How does a helix hold on to a surface where aromatic and aliphatic side chains lie among hydroxyls, exposed backbone and charges? It has to cover the greasy parts without leaving the polar groups stranded. That is the problem posed by our target, a DUF2442 domain-containing protein from unclassified Bacteroidota. The structures here are computed, and every effect on binding comes from a calculation rather than an experiment.

The target sequence: MKNIKIEGFWNIIPKIKKISFHIKGKIQVDFEDGRSIIIPLLYFPSIKKLNTKERKKWYLFGNGFSFEDSNEVFHIEQILGNFQKYKHETK

The starting design, a 92-residue minibinder: DKKRRRLRKALIFLKMLLAKNGEEEASDEDFITLIKRYLEYVEKGKSEALLEAIEKRLDAYGVSFEEFSDVMESIRALGFTSEEILEEAEKQ

Predicted starting complex, target first:
């Protein structure tokens, strides 16, 4: 039995391919599935305060990422707009 | 020092993922137990019983095995022993 598939990115878990800062004041996140998201750094003050060299030192751990010079860890869902669920909480 | 900082951050991320992603939140004991079972699963043969036990607990926390394993494999790639990973996890 064949199901009619609705167009779109259904059931595709986004995986980060690359992080860049080519647009002033914005972070660009490229995904393995070919999507790219460009959002203002206003919502990421711990990234905004990093200088150009520090921003290049990003690294991944699964669906998470960080920078060598930041104490914060981020989930891709914070980029996609579900930040309440994955907000890093300090105790 | 650099690799240990990455290990800490990855473990903090993993704990956050298990604590805030589903209907249930993982306890500190569940966090450590899941890591221990995963390391056993990959190092001592990929037992279906271990896989099912890990998946069942992860489902309760809203985390897929793929998502959990992707983080764990990033951690393992840092080159620490299982004991070193567990020691650091207990600090988080």

At the outset, binder helix 1 lies across the target's strands, with K9 hydrogen bonding to target Y59 and S66, and F13 resting against target F61, V73 and H75. From helix 4, binder E66 and D70 pair with target K15.

We begin with L17D, in helix 1, and predicted affinity is essentially unchanged. The leucine only grazes target H75 and Y86, while the aspartate hydrogen bonds to H75. Binder S74 loses its bond to the backbone of target G62, so gain and loss may cancel. We keep the starting design.

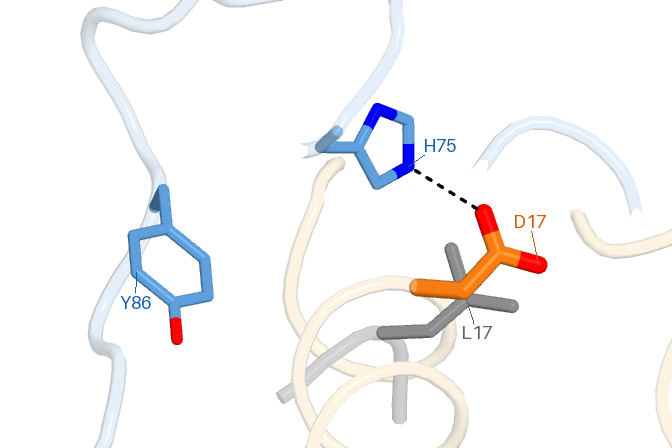
L17D beside target H75 and Y86, with the old side chain in gray, the new one in orange and target residues in blue. Only one of the repeated predictions is pictured each time, with dashes for its possible hydrogen bonds; only those that persist from model to model count as bonds in the text.

Next comes A10R, also in helix 1, which is predicted to bind about as well. Arginine leans on target F61 as alanine does, presumably through its aliphatic stem, but its charge finds no partner. The swap is dropped.

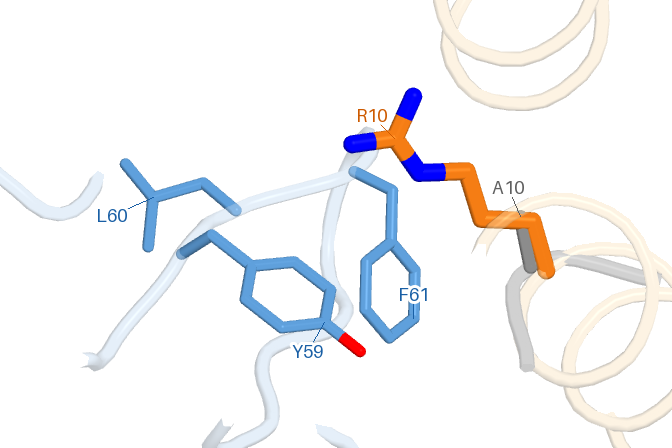
A10R with target Y59, L60 and F61.

With F13Q, in the middle of that helix, predicted affinity decreases. Phenylalanine spans target F61, N63, G64, V73 and H75. Glutamine adds a hydrogen bond to H75 but lets go of N63 and V73. An amide may be a poor fit for this partly greasy spot, and we leave it behind.

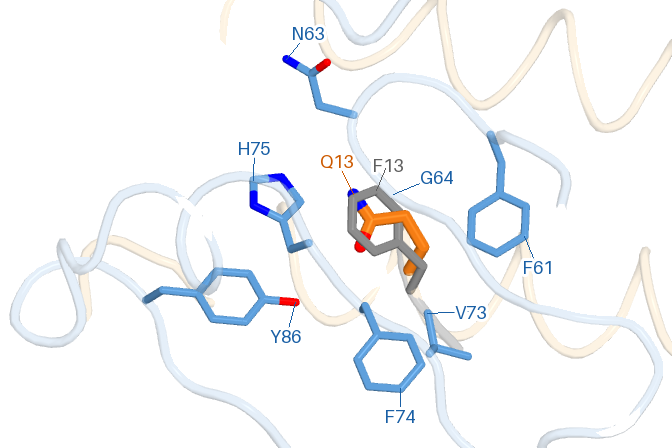
F13Q among target F61, V73 and H75.

At the same position, F13A is predicted to bind better. Alanine touches only target F61, but binder K9 now nestles against target Y59, F61 and S66. Perhaps a small nonpolar side chain lets the helix settle, without the polar group that glutamine brings. This becomes the running best.

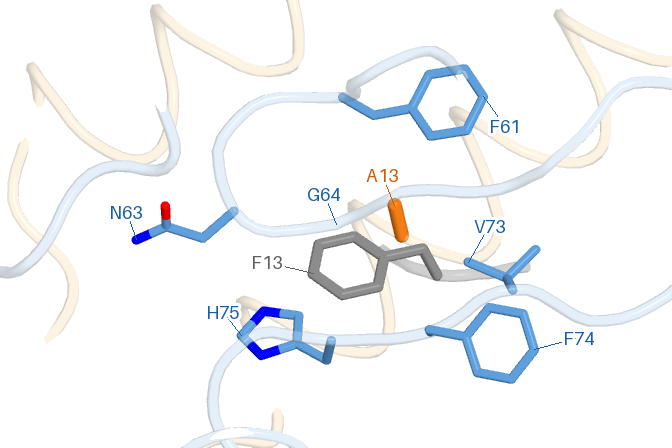
F13A with target F61, G64, V73 and H75.

Further along helix 1, M16Q/L17I gives a poorer predicted binder. Methionine lies against target V73, F74, H75 and H88, and glutamine trades that broad contact for a hydrogen bond to target Y86. Isoleucine, like leucine, stays at the fringe. The lost packing is a plausible cause, though the swaps are not separated, and neither is kept.

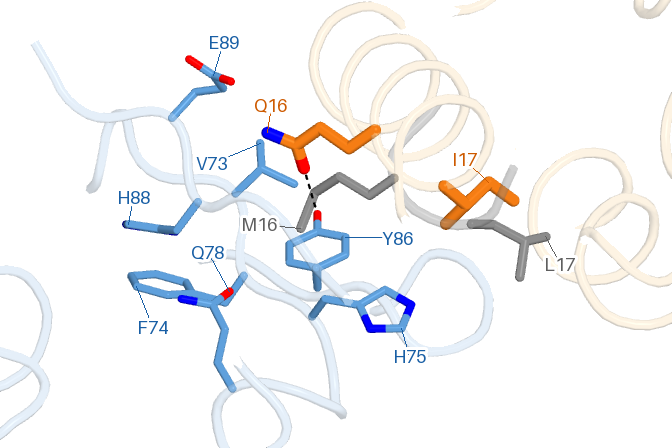
M16Q/L17I near target V73, H75, Y86 and H88.

A10M/E24K leaves predicted affinity about level. Methionine extends the contact from target F61 to Y59, but binder K9 loses its packing against those same rings, as if the two compete. Binder position 24, in a loop, stays clear of the target. The running best stands.

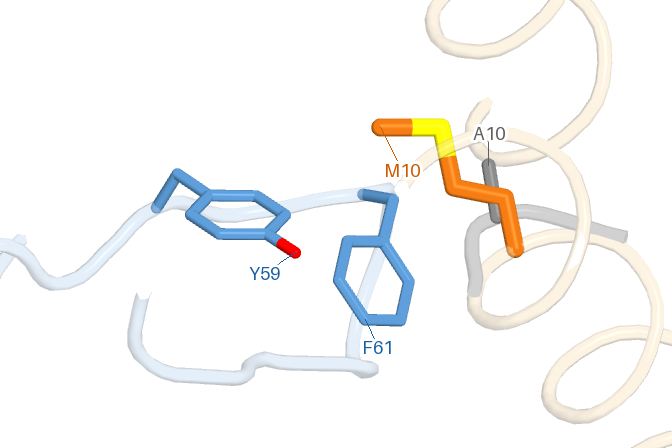
A10M beside target Y59 and F61.

Now K9N, in helix 1, which is predicted to bind far worse. Asparagine preserves the hydrogen bonds to target Y59, S66 and the S70 backbone. It loses the bond to the F67 backbone and the packing against Y59, and binder K2 ends up near the like charge of target K57. In this setting, the shorter side chain seems to leave too much uncovered, so lysine stays.

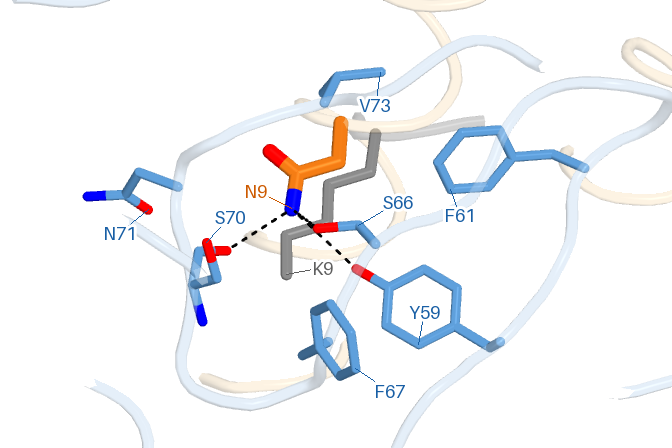
K9N with target Y59, S66, F67 and S70.

M16Q/I75V underperforms in silico. Glutamine again gives up methionine's spread of contacts, this time touching target Y86 and hydrogen bonding to H88. Binder position 75, in helix 4, has no lasting target contact with either side chain. That points toward position 16, although an effect on the binder's fold is possible. We discard both.

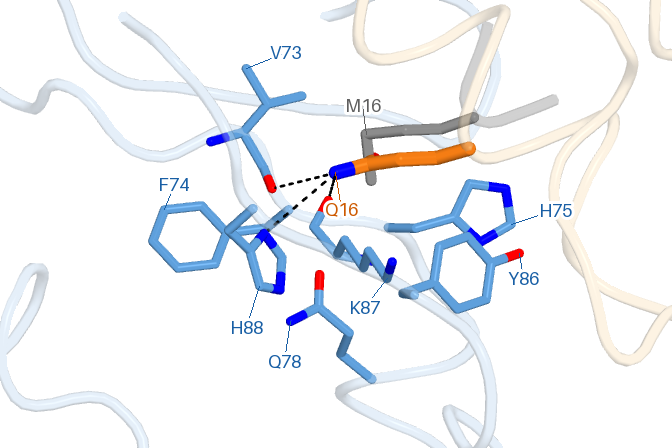
M16Q near target V73, Y86 and H88.

For E67I, in helix 4, predicted affinity decreases sharply. The glutamate rests against target I13, so isoleucine might seem a natural partner, yet the variant cannot be placed reliably on the target. The contacts don't explain why, and glutamate remains.

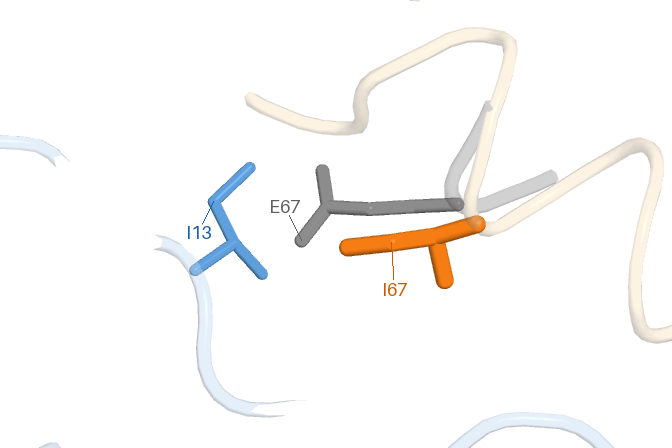
E67I near target I13, with the variant laid onto the earlier design's pose.

The next trial, K9H/M16Q/L17I/N21D, is a much poorer predicted binder. Histidine keeps the bonds to target Y59 and S66 but loses those to the F67 and S70 backbone. Glutamine and isoleucine only brush the surface, while the aspartate, in the loop after helix 1, meets target Q84 and K87. Weaker anchoring at binder positions 9 and 16 is a likely cost, and nothing carries forward.

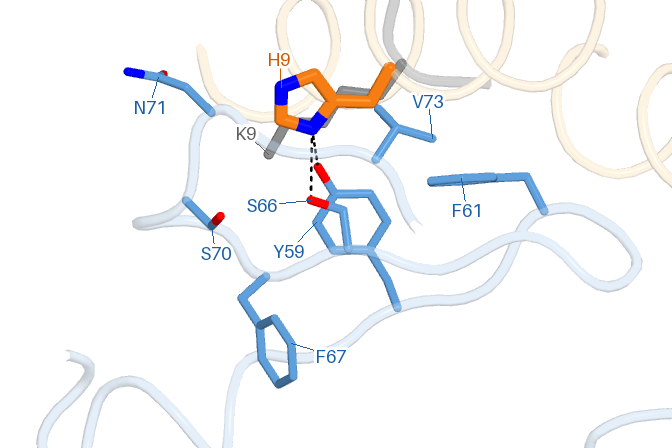
K9H with target Y59, S66, F67 and S70.

K9N/A10M/I12L/D30Q outperforms the running best in silico. The pose shifts. Asparagine bonds to target Y59, S66 and the S70 backbone, while methionine covers Y59 and F61. Leucine keeps isoleucine's contact with target V73, which binder A13 now reaches too. Position 30, in binder helix 2, is away from the interface.

Remember that K9N alone is expected to hurt badly. Methionine may supply the aromatic cover that asparagine cannot, with no lysine competing for room. That is an inference, and we carry all four swaps forward together.

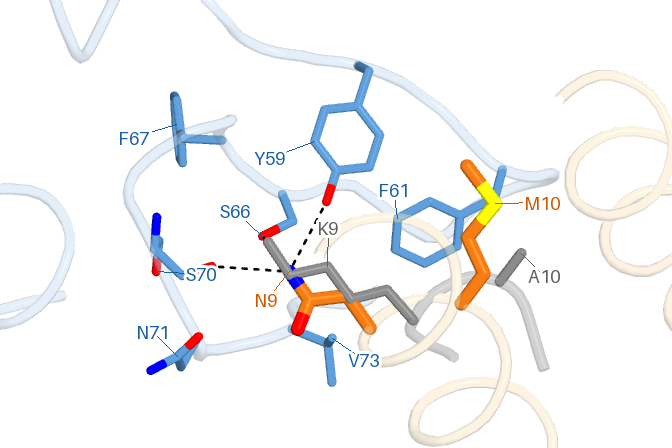
K9N and A10M with target Y59, F61, S66 and V73.

With M16Q/K20R, toward the end of helix 1, predicted affinity increases. In the shifted pose, methionine only skims target V73, so there is little packing left to lose, and glutamine hydrogen bonds to target H75. Arginine replaces lysine's glancing contact with target K87 by a salt bridge to target E77. The new pose may be why glutamine is acceptable now, though either swap could drive the gain. The pair joins the running best.

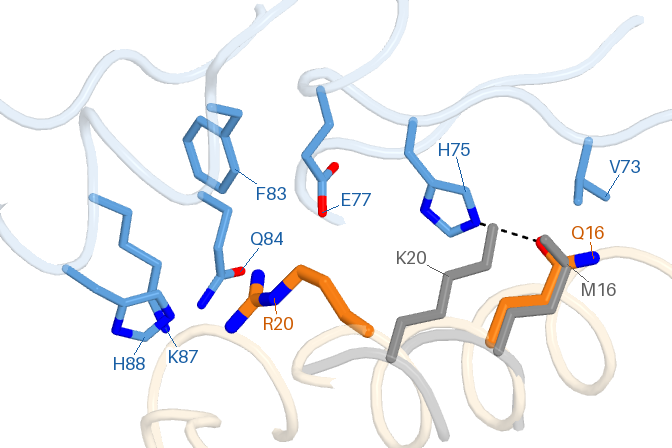
M16Q/K20R with target H75, E77 and K87.

Y38H/R76L makes no appreciable difference to predicted binding. These binder positions, in helices 2 and 4, do not engage the target before or after, which fits the result. We keep neither.

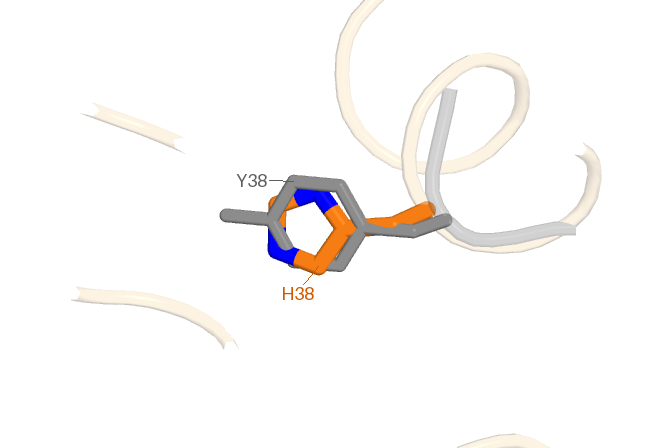
Y38H, with no target residue close enough to be drawn.

R20L/S74G is expected to hurt. In helix 1, leucine touches target Y86 but cannot form arginine's salt bridge with E77. In helix 4, glycine gives up serine's contact with target F61, and it also tends to loosen helices. Either loss could matter, and the running best is unchanged.

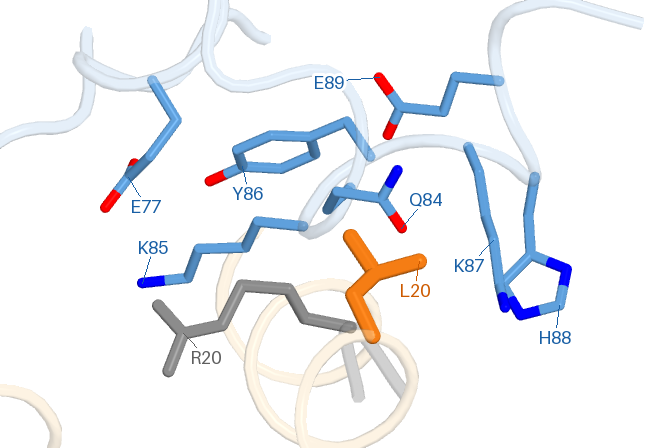
R20L near target E77 and Y86.

R5D/Q16N, both in helix 1, is predicted to bind much worse. Arginine bonds to the backbone of target D69, whereas aspartate loses that bond and brings negative charge toward an acidic loop. Asparagine, shorter than glutamine, leaves target H75 for Y86. Binder R8 and R20 lose their polar links too, suggesting a disturbance along the whole helix. Both swaps are set aside.

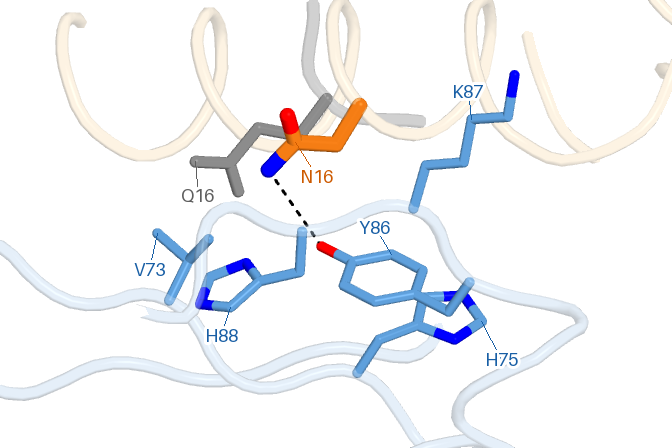
Q16N near target H75 and Y86.

Predicted affinity decreases steeply for N9Q/A13M/L17V/E67Y. No dependable pose emerges, so we have no new contacts to read. Longer side chains at binder positions 9 and 13 could crowd the snug fit over target Y59, F61 and V73, but position 67 has already proved sensitive, and we cannot divide the blame. None is kept.

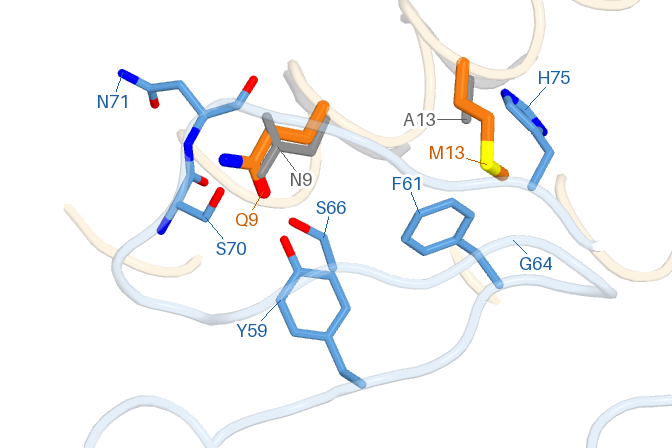
N9Q and A13M near target Y59, F61 and S66, with the variant laid onto the earlier design's pose.

R8Y/L17E, in helix 1, is a poorer predicted binder. Tyrosine loses arginine's bond to the backbone of target N71. Glutamate, in place of a peripheral leucine, bonds to target H75, but binder Q16 loses that partner, and the salt bridges to target E77 and K15 disappear. The new bond seems to displace existing ones, and we drop the pair.

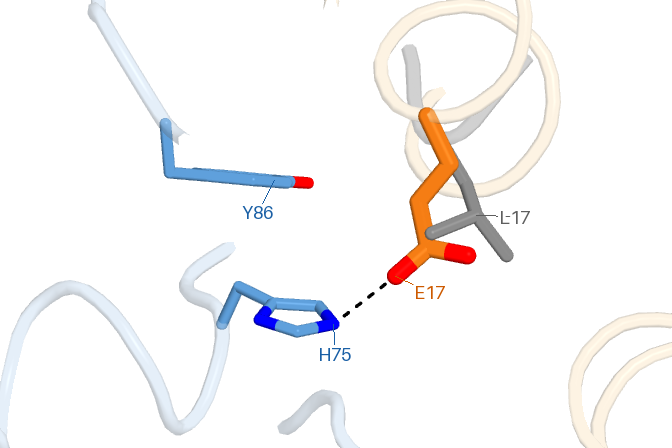
L17E beside target H75 and Y86.

The best design overall therefore carries K9N/A10M/I12L/F13A/M16Q/K20R/D30Q. It is predicted to bind far better than the start, and its interface is modelled with confidence.

The final sequence: DKKRRRLRNMLLALKQLLARNGEEEASDEQFITLIKRYLEYVEKGKSEALLEAIEKRLDAYGVSFEEFSDVMESIRALGFTSEEILEEAEKQ

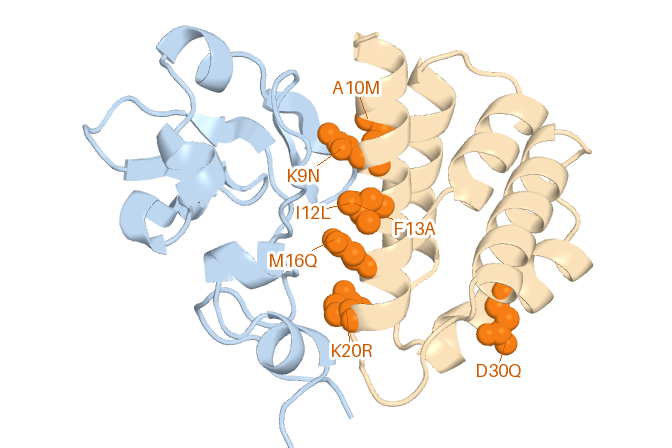
The whole final complex, with the target in pale blue, the binder in pale orange and side chains that differ from the start as orange spheres.

So what does this target want? The predictions favor a helix with a close-fitting nonpolar center: a small side chain at binder position 13 over target F61 and V73, methionine at 10 across target Y59 and F61, and leucine at 12 against target V73. Beside them, position 9 needs to hydrogen bond to target Y59 and S66. Asparagine is favored there only together with its accompanying swaps.

Around that center, the favored design has binder K2 and R6 pairing with target E68, and R5 and R8 bonding to the backbone of the target's loop. At the other end, binder Q16 reaches target H75 and R20 meets target E77. Helix 4 supports this, with E66 opposite target K15, and V71 and S74 against target F61.

The predictions argue against phenylalanine or glutamine at binder position 13, against isoleucine at 67, and against combinations that remove the arginines at 5, 8 or 20. They show no gain from another hydrogen bond to target H75 from position 17. Above all, they favor choosing neighbors together, because a swap expected to hurt in one pose can belong to a better predicted binder in another.